# A minibinder for a bacterial PTS EIIA domain

The target is a bacterial protein containing a PTS EIIA type-2 domain, a fold known from phosphotransferase systems. Its binding site combines helices, loops and a little strand, with nonpolar side chains lying among charged ones.

Target sequence: MNIFSLLNEKTVLPDLKAKNKAEILDRMISSLEDMVSDNELKEIREAVFERERIMSTGVGKGLAIPHGKASGITQTYAAFAILNEPVDYEAIDSEPVNMVFLLVGPQASNNLHIKMLSRISRLMNNSEFRERLRSCSTAKEIIEAFKKEEHVSLNS

Starting binder, 65 residues: SQLKELKRILKEFVRRYEESDDPEEKKRLRESLERKIDDFRRKYNVSEQIEDIAEDMESVIIYYQ

Computed backbone of the complex, before any changes:
């Protein structure tokens, strides 16, 4: 399963205006609304906020990877946002976050969930790729950037 | 607590990794973090919640390669 294939123009937010972590998460989870039922969206929201409450998912270098596993869903969903202004996220390196990658999946598919988190981390550790994403103006540009980078990075 | 210990381990790793300019030291730091996570899993009877976070820390190791 490729990272870029989990993204679409509805779930990619190229200029997200949000004041804090909770607003970021709420906006990104809500972007999934057309892909899931109201009950599934509620379960996704609960899982993501519960995970975030335990330990910040701000992994450093301006990136957060909020995530959650829900028992009521059968598919993996993702969202991505470039923040209009950096936001304090309590990230591990104490730097504000400017990009957020949300990943949610079935509780029953834990192995896939871990694999996808690792793939995201591998793509995003490249600072030139992070800069390229920040230069994008549209969801289409961002999705295409992920597609190109995933092809190059994971084929080597 | 177990969670506090995991947070401490991860924050110390990031701090030392970011302060280093030596690729060999960075490699040793990553390997040490992997061992500490493995030791933590074996030593403690961890809840499902803590195990999920320990697995997330492996993703952090990849992000800091």
């Amino acid at each position: 399963m490729n990272i870029f294939s989990l993204l679409n123009e509805k779930t990619v937010l190229p200029d997200l205006k949000a004041k804090n972590k909770a607003e970021i998460l709420d906006r990104m989870i809500s972007s999934l609304e057309d892909m899931v039922s109201d009950n599934e969206l509620k379960e996704i929201r609960e899982a993501v906020f519960e995970r975030e409450r335990i330990m910040s998912t701000g992994v450093g270098k301006g990136l957060a990877i909020p995530h959650g596993k829900a028992s009521g869903i059968t598919q993996t969903y993702a969202a991505f946002a470039i923040l209009n202004e950096p936001v304090d996220y309590e990230a591990i390196d104490s730097e504000p976050v400017n990009m957020v990658f949300l990943l949610v999946g079935p509780q029953a598919s834990n192995n896939l969930h871990i694999k996808m988190l690792s793939r995201i981390s591998r793509l995003m550790n490249n600072s030139e790729f992070r800069e390229r994403l920040r230069s994008c103006s549209t969801a289409k540009e961002i999705i295409e950037a992920f597609k190109k980078e995933e092809h190059v990075s994971l084929n080597s | 607590s177990q969670l506090k210990e995991l947070k401490r381990i991860l924050k110390e790793f990031v701090r030392r990794y970011e302060e280093s300019d030596d690729p060999e030291e960075k490699k040793r730091l990553r390997e040490s973090l992997e061992r500490k996570i493995d030791d933590f899993r074996r030593k403690y009877n961890v809840s499902e919640q803590i195990e999920d976070i320990a697995e997330d820390m492996e993703s952090v190791i990849i992000y800091y390669q």

The binder meets this site with its first and third helices. Each mutant is made from, and compared with, the best design so far, called the incumbent. All structures and binding effects here are computed, and only experiments could confirm them.

## Helix 3 and its neighbour, helix 1

Problem: What does Glu55→Pro/Tyr63→Gln, a pair of changes in helix 3, do to binding?

Solution: It is predicted to weaken binding. Binder Glu55 hydrogen-bonds to target Asn110, while binder Tyr63 nestles between the target's Val59 loop and Met124 helix. The mutant cannot be placed reliably, so a disrupted helix and a lost aromatic ring are both only plausible causes.

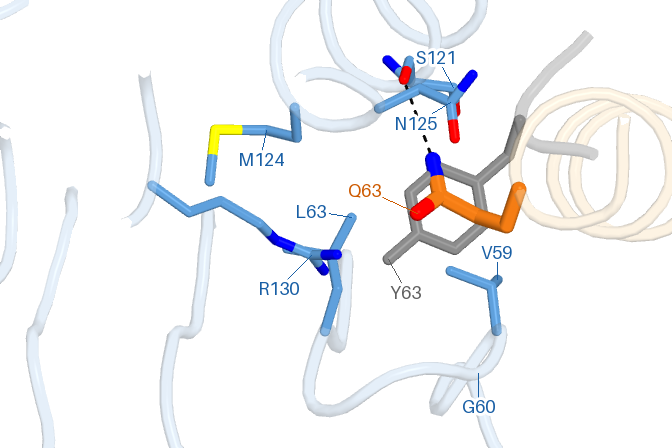
Tyr63→Gln, with the old side chain gray, the new one orange, and target residues, including Val59, Met124 and Asn125, blue. Here and below, any dashes link polar atoms that lie close in one sampled model; the text counts only contacts that most of the models share.

Problem: How does the middle of helix 3 take Asp52→Pro/Asp56→Ala?

Solution: Predicted binding weakens. Binder Asp52 forms a salt bridge with target Lys69, and binder Asp56 pairs with target Arg51 and hydrogen-bonds to target His67. Proline instead leans on target Arg51 and Ile54, and alanine hardly reaches the surface. Lost charge pairing or a strained helix could be responsible.

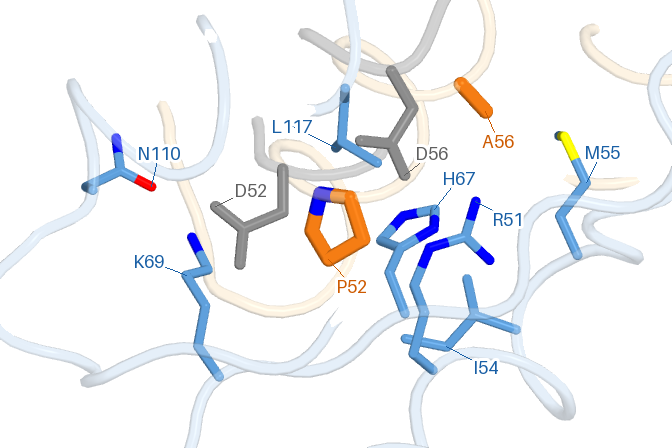
Asp52→Pro/Asp56→Ala beside target Arg51, Ile54, His67 and Lys69.

Problem: What about Gln49→Phe/Asp56→Asn, in the same helix?

Solution: This mutant is expected to bind more weakly. Phenylalanine rests on target Ile54 just as glutamine does. Asparagine stays against target His67 but loses both that hydrogen bond and the salt bridge to target Arg51. The missing charge is a likely cause, though the changes are not separated.

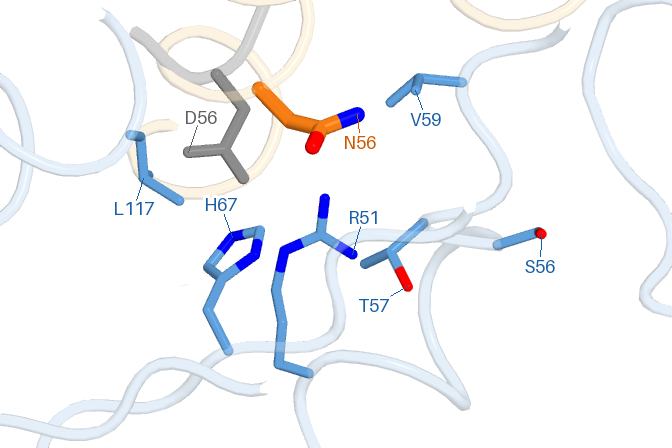
Asp56→Asn near target Arg51 and His67.

Problem: In helix 1, what follows from Leu10→Lys?

Solution: The change is predicted to weaken binding. Leucine makes a nonpolar contact with Ile92 in a target loop, whereas the lysine mutant has no dependable bound arrangement. A charged group presumably suits this greasy spot poorly.

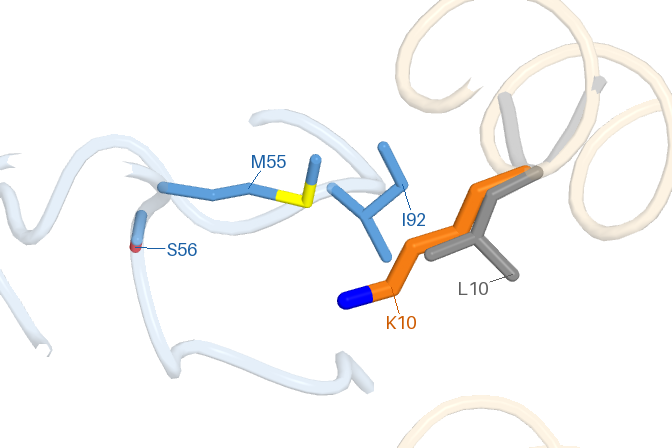
Leu10→Lys with target Met55, Ser56 and Ile92.

Problem: Does Leu3→Pro/Gln49→Met, with one change in each contacting helix, make a difference?

Solution: Predicted binding is about the same, and the incumbent stays. Both positions keep touching target Ile54, and methionine also reaches target Arg51. Elsewhere, binder Met57 meets target Met55, while the hydrogen bond to target Asn110 disappears. Proline is probably tolerated because a helix's first turn needs no backbone NH for helical bonding.

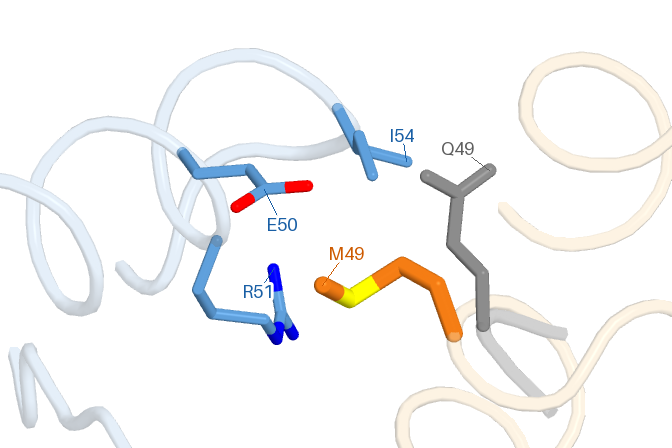
Gln49→Met beside target Glu50, Arg51 and Ile54.

Problem: What happens with Lys7→Leu/Ile53→Gln, again spanning both helices?

Solution: Weaker binding is predicted. Leucine keeps lysine's contact with target Met55 but cannot hydrogen-bond to the backbone of target Ile54. Binder Ile53 covers both of these residues, while glutamine touches only Ile54. Either the lost bond or the poorer nonpolar cover could matter.

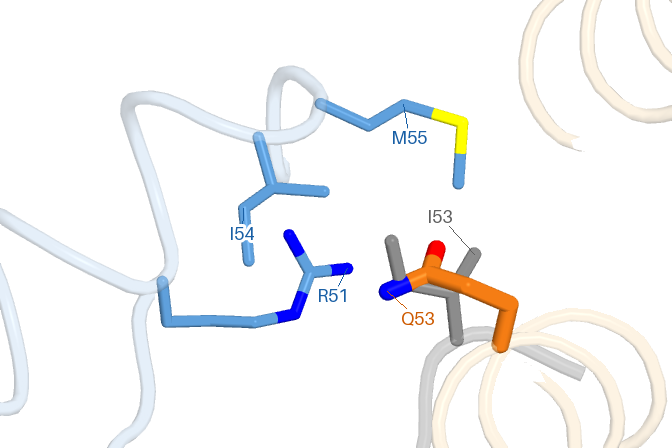
Ile53→Gln facing target Arg51, Ile54 and Met55.

## Along the face of helix 3

Problem: What does Glu48→Phe do near the start of helix 3?

Solution: It is predicted to weaken binding greatly. Glutamate hydrogen-bonds to Gln107 in a target loop, which phenylalanine cannot do. A bulky ring may be ill suited to this polar edge, but with no trustworthy model of the mutant complex, the size of the loss goes unexplained.

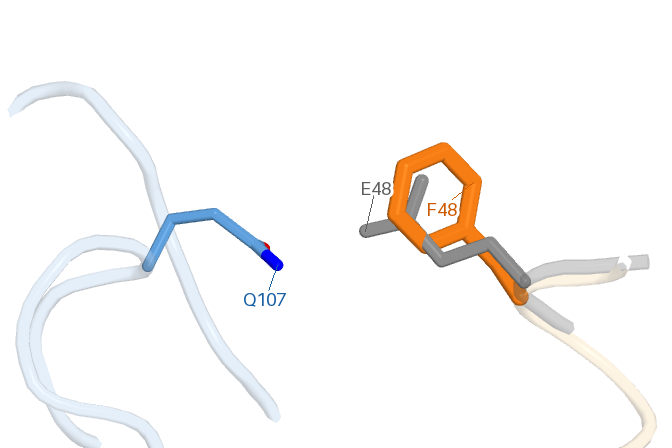
Glu48→Phe next to target Gln107.

Problem: Asp52→Ala/Glu55→Gln removes two negative charges; what is the effect?

Solution: Computed binding is essentially unchanged, so the incumbent remains. Alanine gives up the salt bridge to target Lys69. Glutamine drops the hydrogen bond to target Asn110 but still lies against target Ile114. Neither polar link appears essential, perhaps because water competes well for such partners.

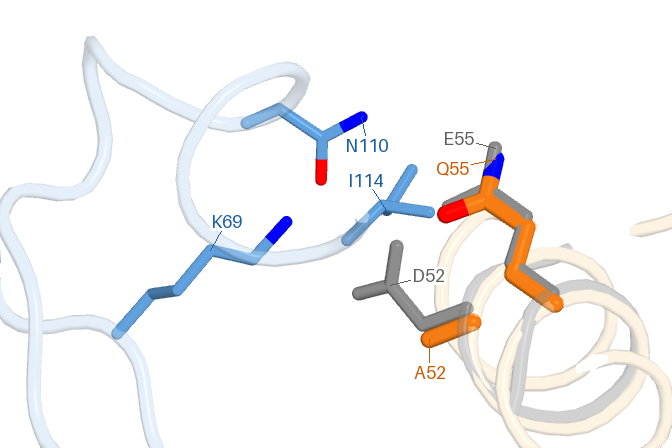
Asp52→Ala/Glu55→Gln with target Lys69, Asn110 and Ile114.

Problem: One turn further along, how does Ser59→Pro fare?

Solution: It leaves predicted binding about level and is not kept. Proline preserves serine's backbone hydrogen bond to target Ser121 and adds contact with target Leu117 and Ser118. Losses elsewhere, including hydrogen bonds to target Gln107 and Asn125, may cancel that gain.

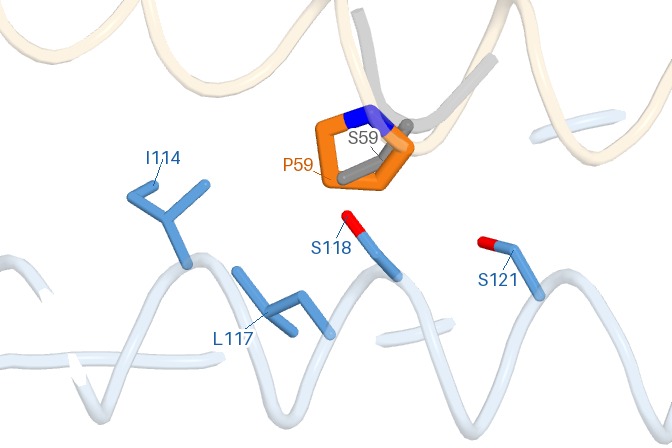
Ser59→Pro near target Leu117, Ser118 and Ser121.

Problem: What comes of introducing two aromatic rings with Ile53→Trp/Ile62→Tyr?

Solution: The pair is predicted to weaken binding. Tryptophan loses isoleucine's hold on target Ile54 and Met55 and finds no stable partner. Tyrosine keeps isoleucine's contacts with target Ser118 and Arg122, but not those with target Ser121 and Asn125. One or both rings may be too large to sit well.

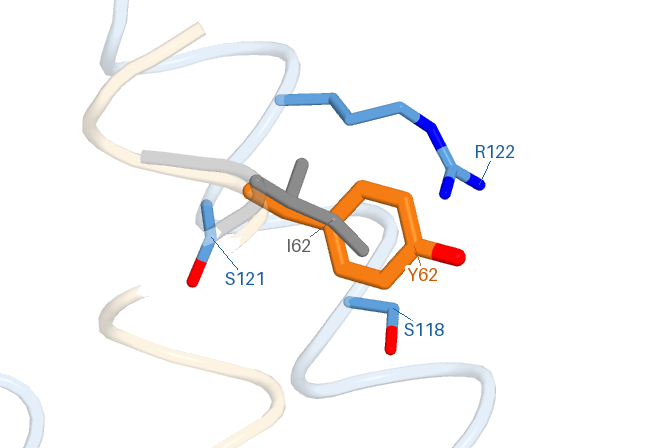
Ile62→Tyr beside target Ser118, Ser121 and Arg122.

Problem: And Lys11→His/Ile53→Pro, in helices 1 and 3?

Solution: Binding is predicted to weaken sharply. Binder Lys11 only grazes target Ile92, whereas binder Ile53 sits on target Ile54 and Met55. No reliable complex emerges for the mutant. A proline that removes this packing and distorts the helix is the likelier cause, although that remains an inference.

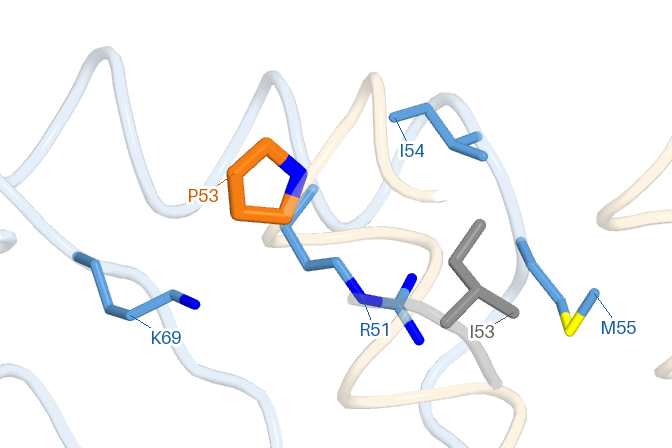
Ile53→Pro, laid onto the incumbent's pose, with target Arg51, Ile54, Met55 and Lys69.

## The periphery and the centre

Problem: Does Ser20→Thr, in the loop after helix 1, matter?

Solution: It is predicted to strengthen binding, and this mutant becomes the incumbent. Neither serine nor threonine makes lasting contact with the target, so the contacts do not explain the gain.

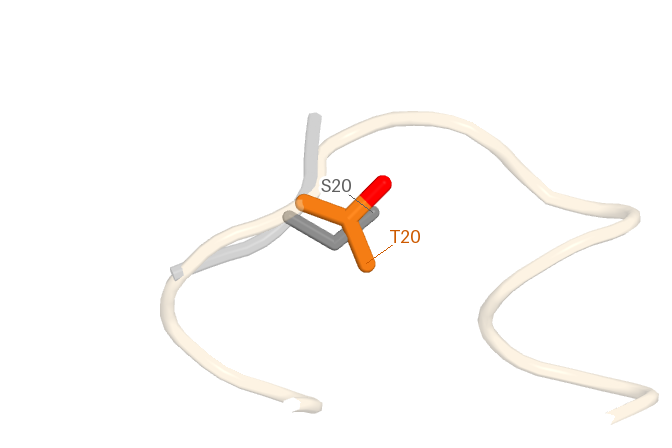
Ser20→Thr, with no target residue close enough to be drawn.

Problem: What should we expect from Lys7→Met/Asp56→Lys?

Solution: Much weaker binding is predicted. In the incumbent, Lys7 touches target Met55, and Asp56 engages target Arg51 and His67. The mutant's placement is uncertain. Reversing the charge beside an arginine plausibly turns attraction into repulsion, though the methionine may contribute.

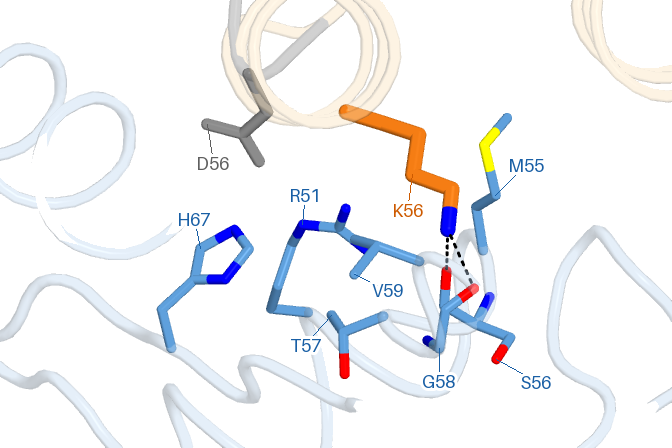
Asp56→Lys among target Arg51, Met55, Val59 and His67.

Problem: How does Glu18→Asn/Glu55→Asn, putting a short amide in each contacting helix, compare?

Solution: Predicted binding strengthens, and both changes are carried forward. Binder position 18 swaps a faint contact with target Lys61 for one with target Asp93. Binder position 55 trades its hydrogen bond to target Asn110 for packing against target Ile114, and binder Leu10 settles back onto target Ile92. Closer nonpolar contact may help, but neither change can take sole credit.

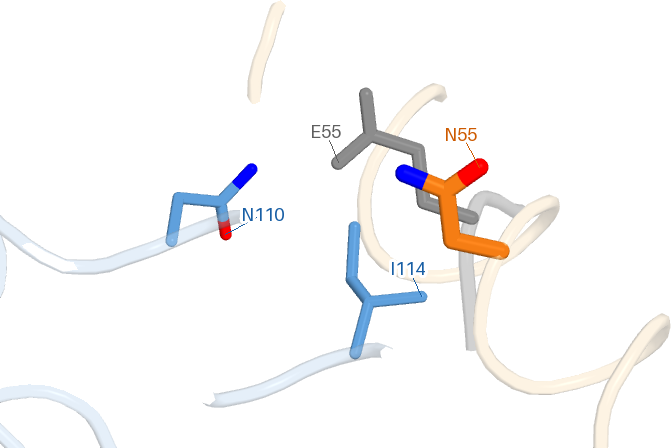
Glu55→Asn with target Asn110 and Ile114.

## Around the C-terminal turns of helix 3

Problem: What does Tyr64→Met do at the tip of the helix?

Solution: It is predicted to weaken binding severely. Tyrosine hydrogen-bonds to the backbone of target Val59 and lies against target Lys61. Methionine loses that bond yet touches more of the target, including Leu63, Ser121, Met124 and Asn125. Binder Tyr63 normally occupies that surface, so the new contacts may signal a rearranged, poorer fit.

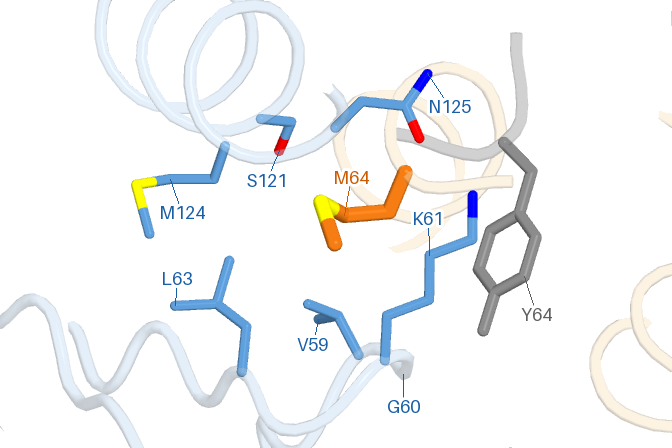
Tyr64→Met near target Val59, Lys61, Leu63 and Met124.

Problem: Asn18→Arg/Ile62→Asp adds a charge to each contacting helix; with what result?

Solution: The mutant is expected to bind more weakly. Where asparagine merely brushes target Asp93, arginine hydrogen-bonds to its backbone and pairs with target Glu95. Aspartate replaces isoleucine's nonpolar contact with a hydrogen bond to target Ser118 and a salt bridge to target Arg122. These attractive links may not repay the cost of stripping water from charged groups.

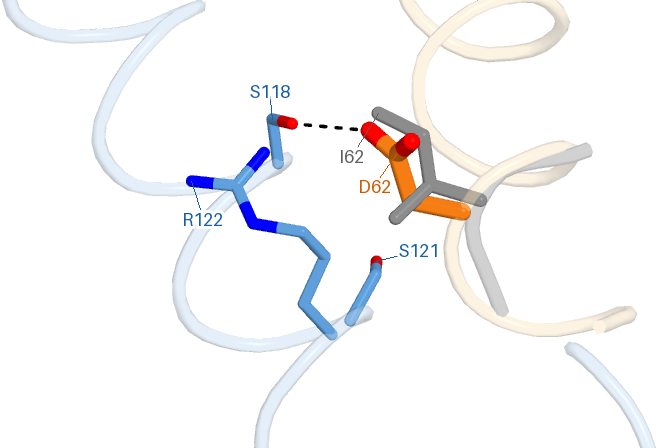
Ile62→Asp facing target Ser118, Ser121 and Arg122.

Problem: What is the effect of Lys4→Glu/Val60→Ile, in helices 1 and 3?

Solution: The pair is predicted to strengthen binding, giving a new incumbent. Binder position 4 has no steady partner on the target before or after. Valine scarcely reaches target Val59 and Ile92, while isoleucine, one carbon larger, rests against both. Filling that gap is a reasonable explanation, though the charge reversal could also help.

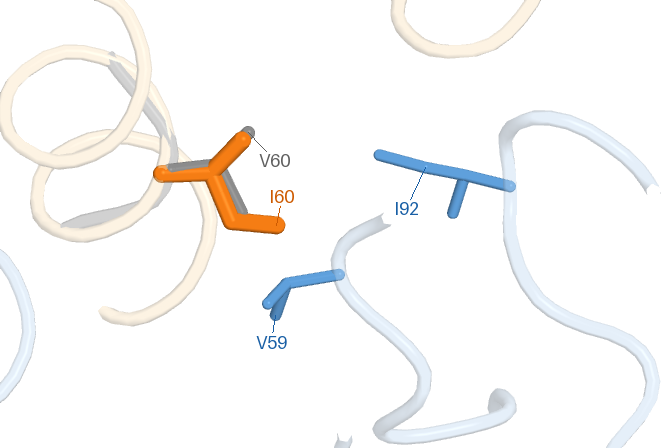
Val60→Ile with target Val59 and Ile92.

Problem: How does a larger aromatic ring, Tyr64→Trp, fare?

Solution: Predicted binding weakens greatly. Tryptophan keeps tyrosine's bond to the backbone of target Val59, adds one to target Gly60, and spreads as far as target Met124 and Arg130. But the binder shifts, and despite some new contacts, it loses those of Leu10, Val14 and Glu48 with target Ile92, Asp93 and Gln107, respectively. As with methionine, a broader local contact seems to spoil the overall fit.

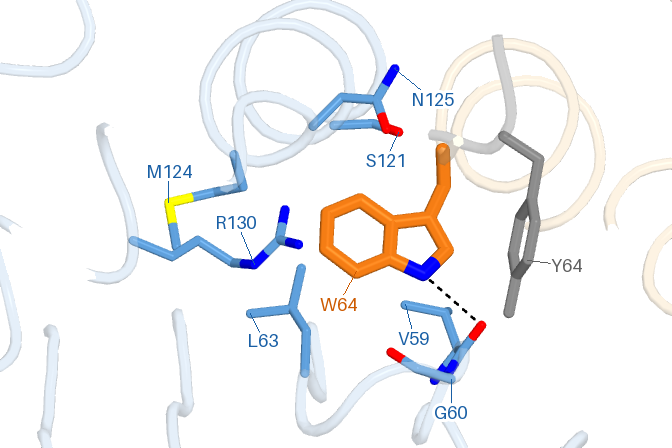
Tyr64→Trp among target Val59, Gly60, Met124 and Arg130.

## The whole interface

The best design carries Lys4→Glu/Glu18→Asn/Ser20→Thr/Glu55→Asn/Val60→Ile and is predicted to bind far more strongly than the start, with a confidently modelled interface.

Its sequence: SQLEELKRILKEFVRRYNETDDPEEKKRLRESLERKIDDFRRKYNVSEQIEDIANDMESIIIYYQ

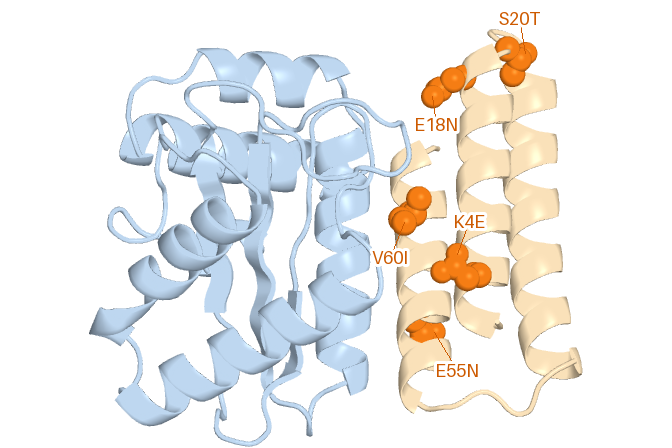
The final complex, with the target pale blue, the binder pale orange, and side chains that differ from the start as orange spheres.

What does this target want from a binder? The predictions favor medium-sized nonpolar side chains along the interface: Leu10 against target Ile92, Ile53 over target Ile54 and Met55, Ile60 against target Val59 and Ile92, and Ile62 along the target's Ser118 to Arg122 stretch. At the centre they favor a negative Asp56 facing target Arg51 and His67, and at the edge Glu48 beside target Gln107. At the binder's tip they favor two tyrosines, Tyr63 between the target's loop and helix, and Tyr64 bonded to that loop's backbone. Of these binder positions, only 10, 48 and 64 are tested alone, so the other preferences are less certain.

A neutral amide suits binder position 55, and the salt bridge from position 52 looks dispensable. The predictions argue against lysine at binder position 10, phenylalanine at 48, loss of the acid at 56, and methionine or tryptophan at 64. Mutants with proline at 52, 53 or 55 also fare poorly, although proline is tolerated at 3 and 59. Extra contacts alone are a poor guide: the predictions favor modest changes that preserve how both helices sit on the target.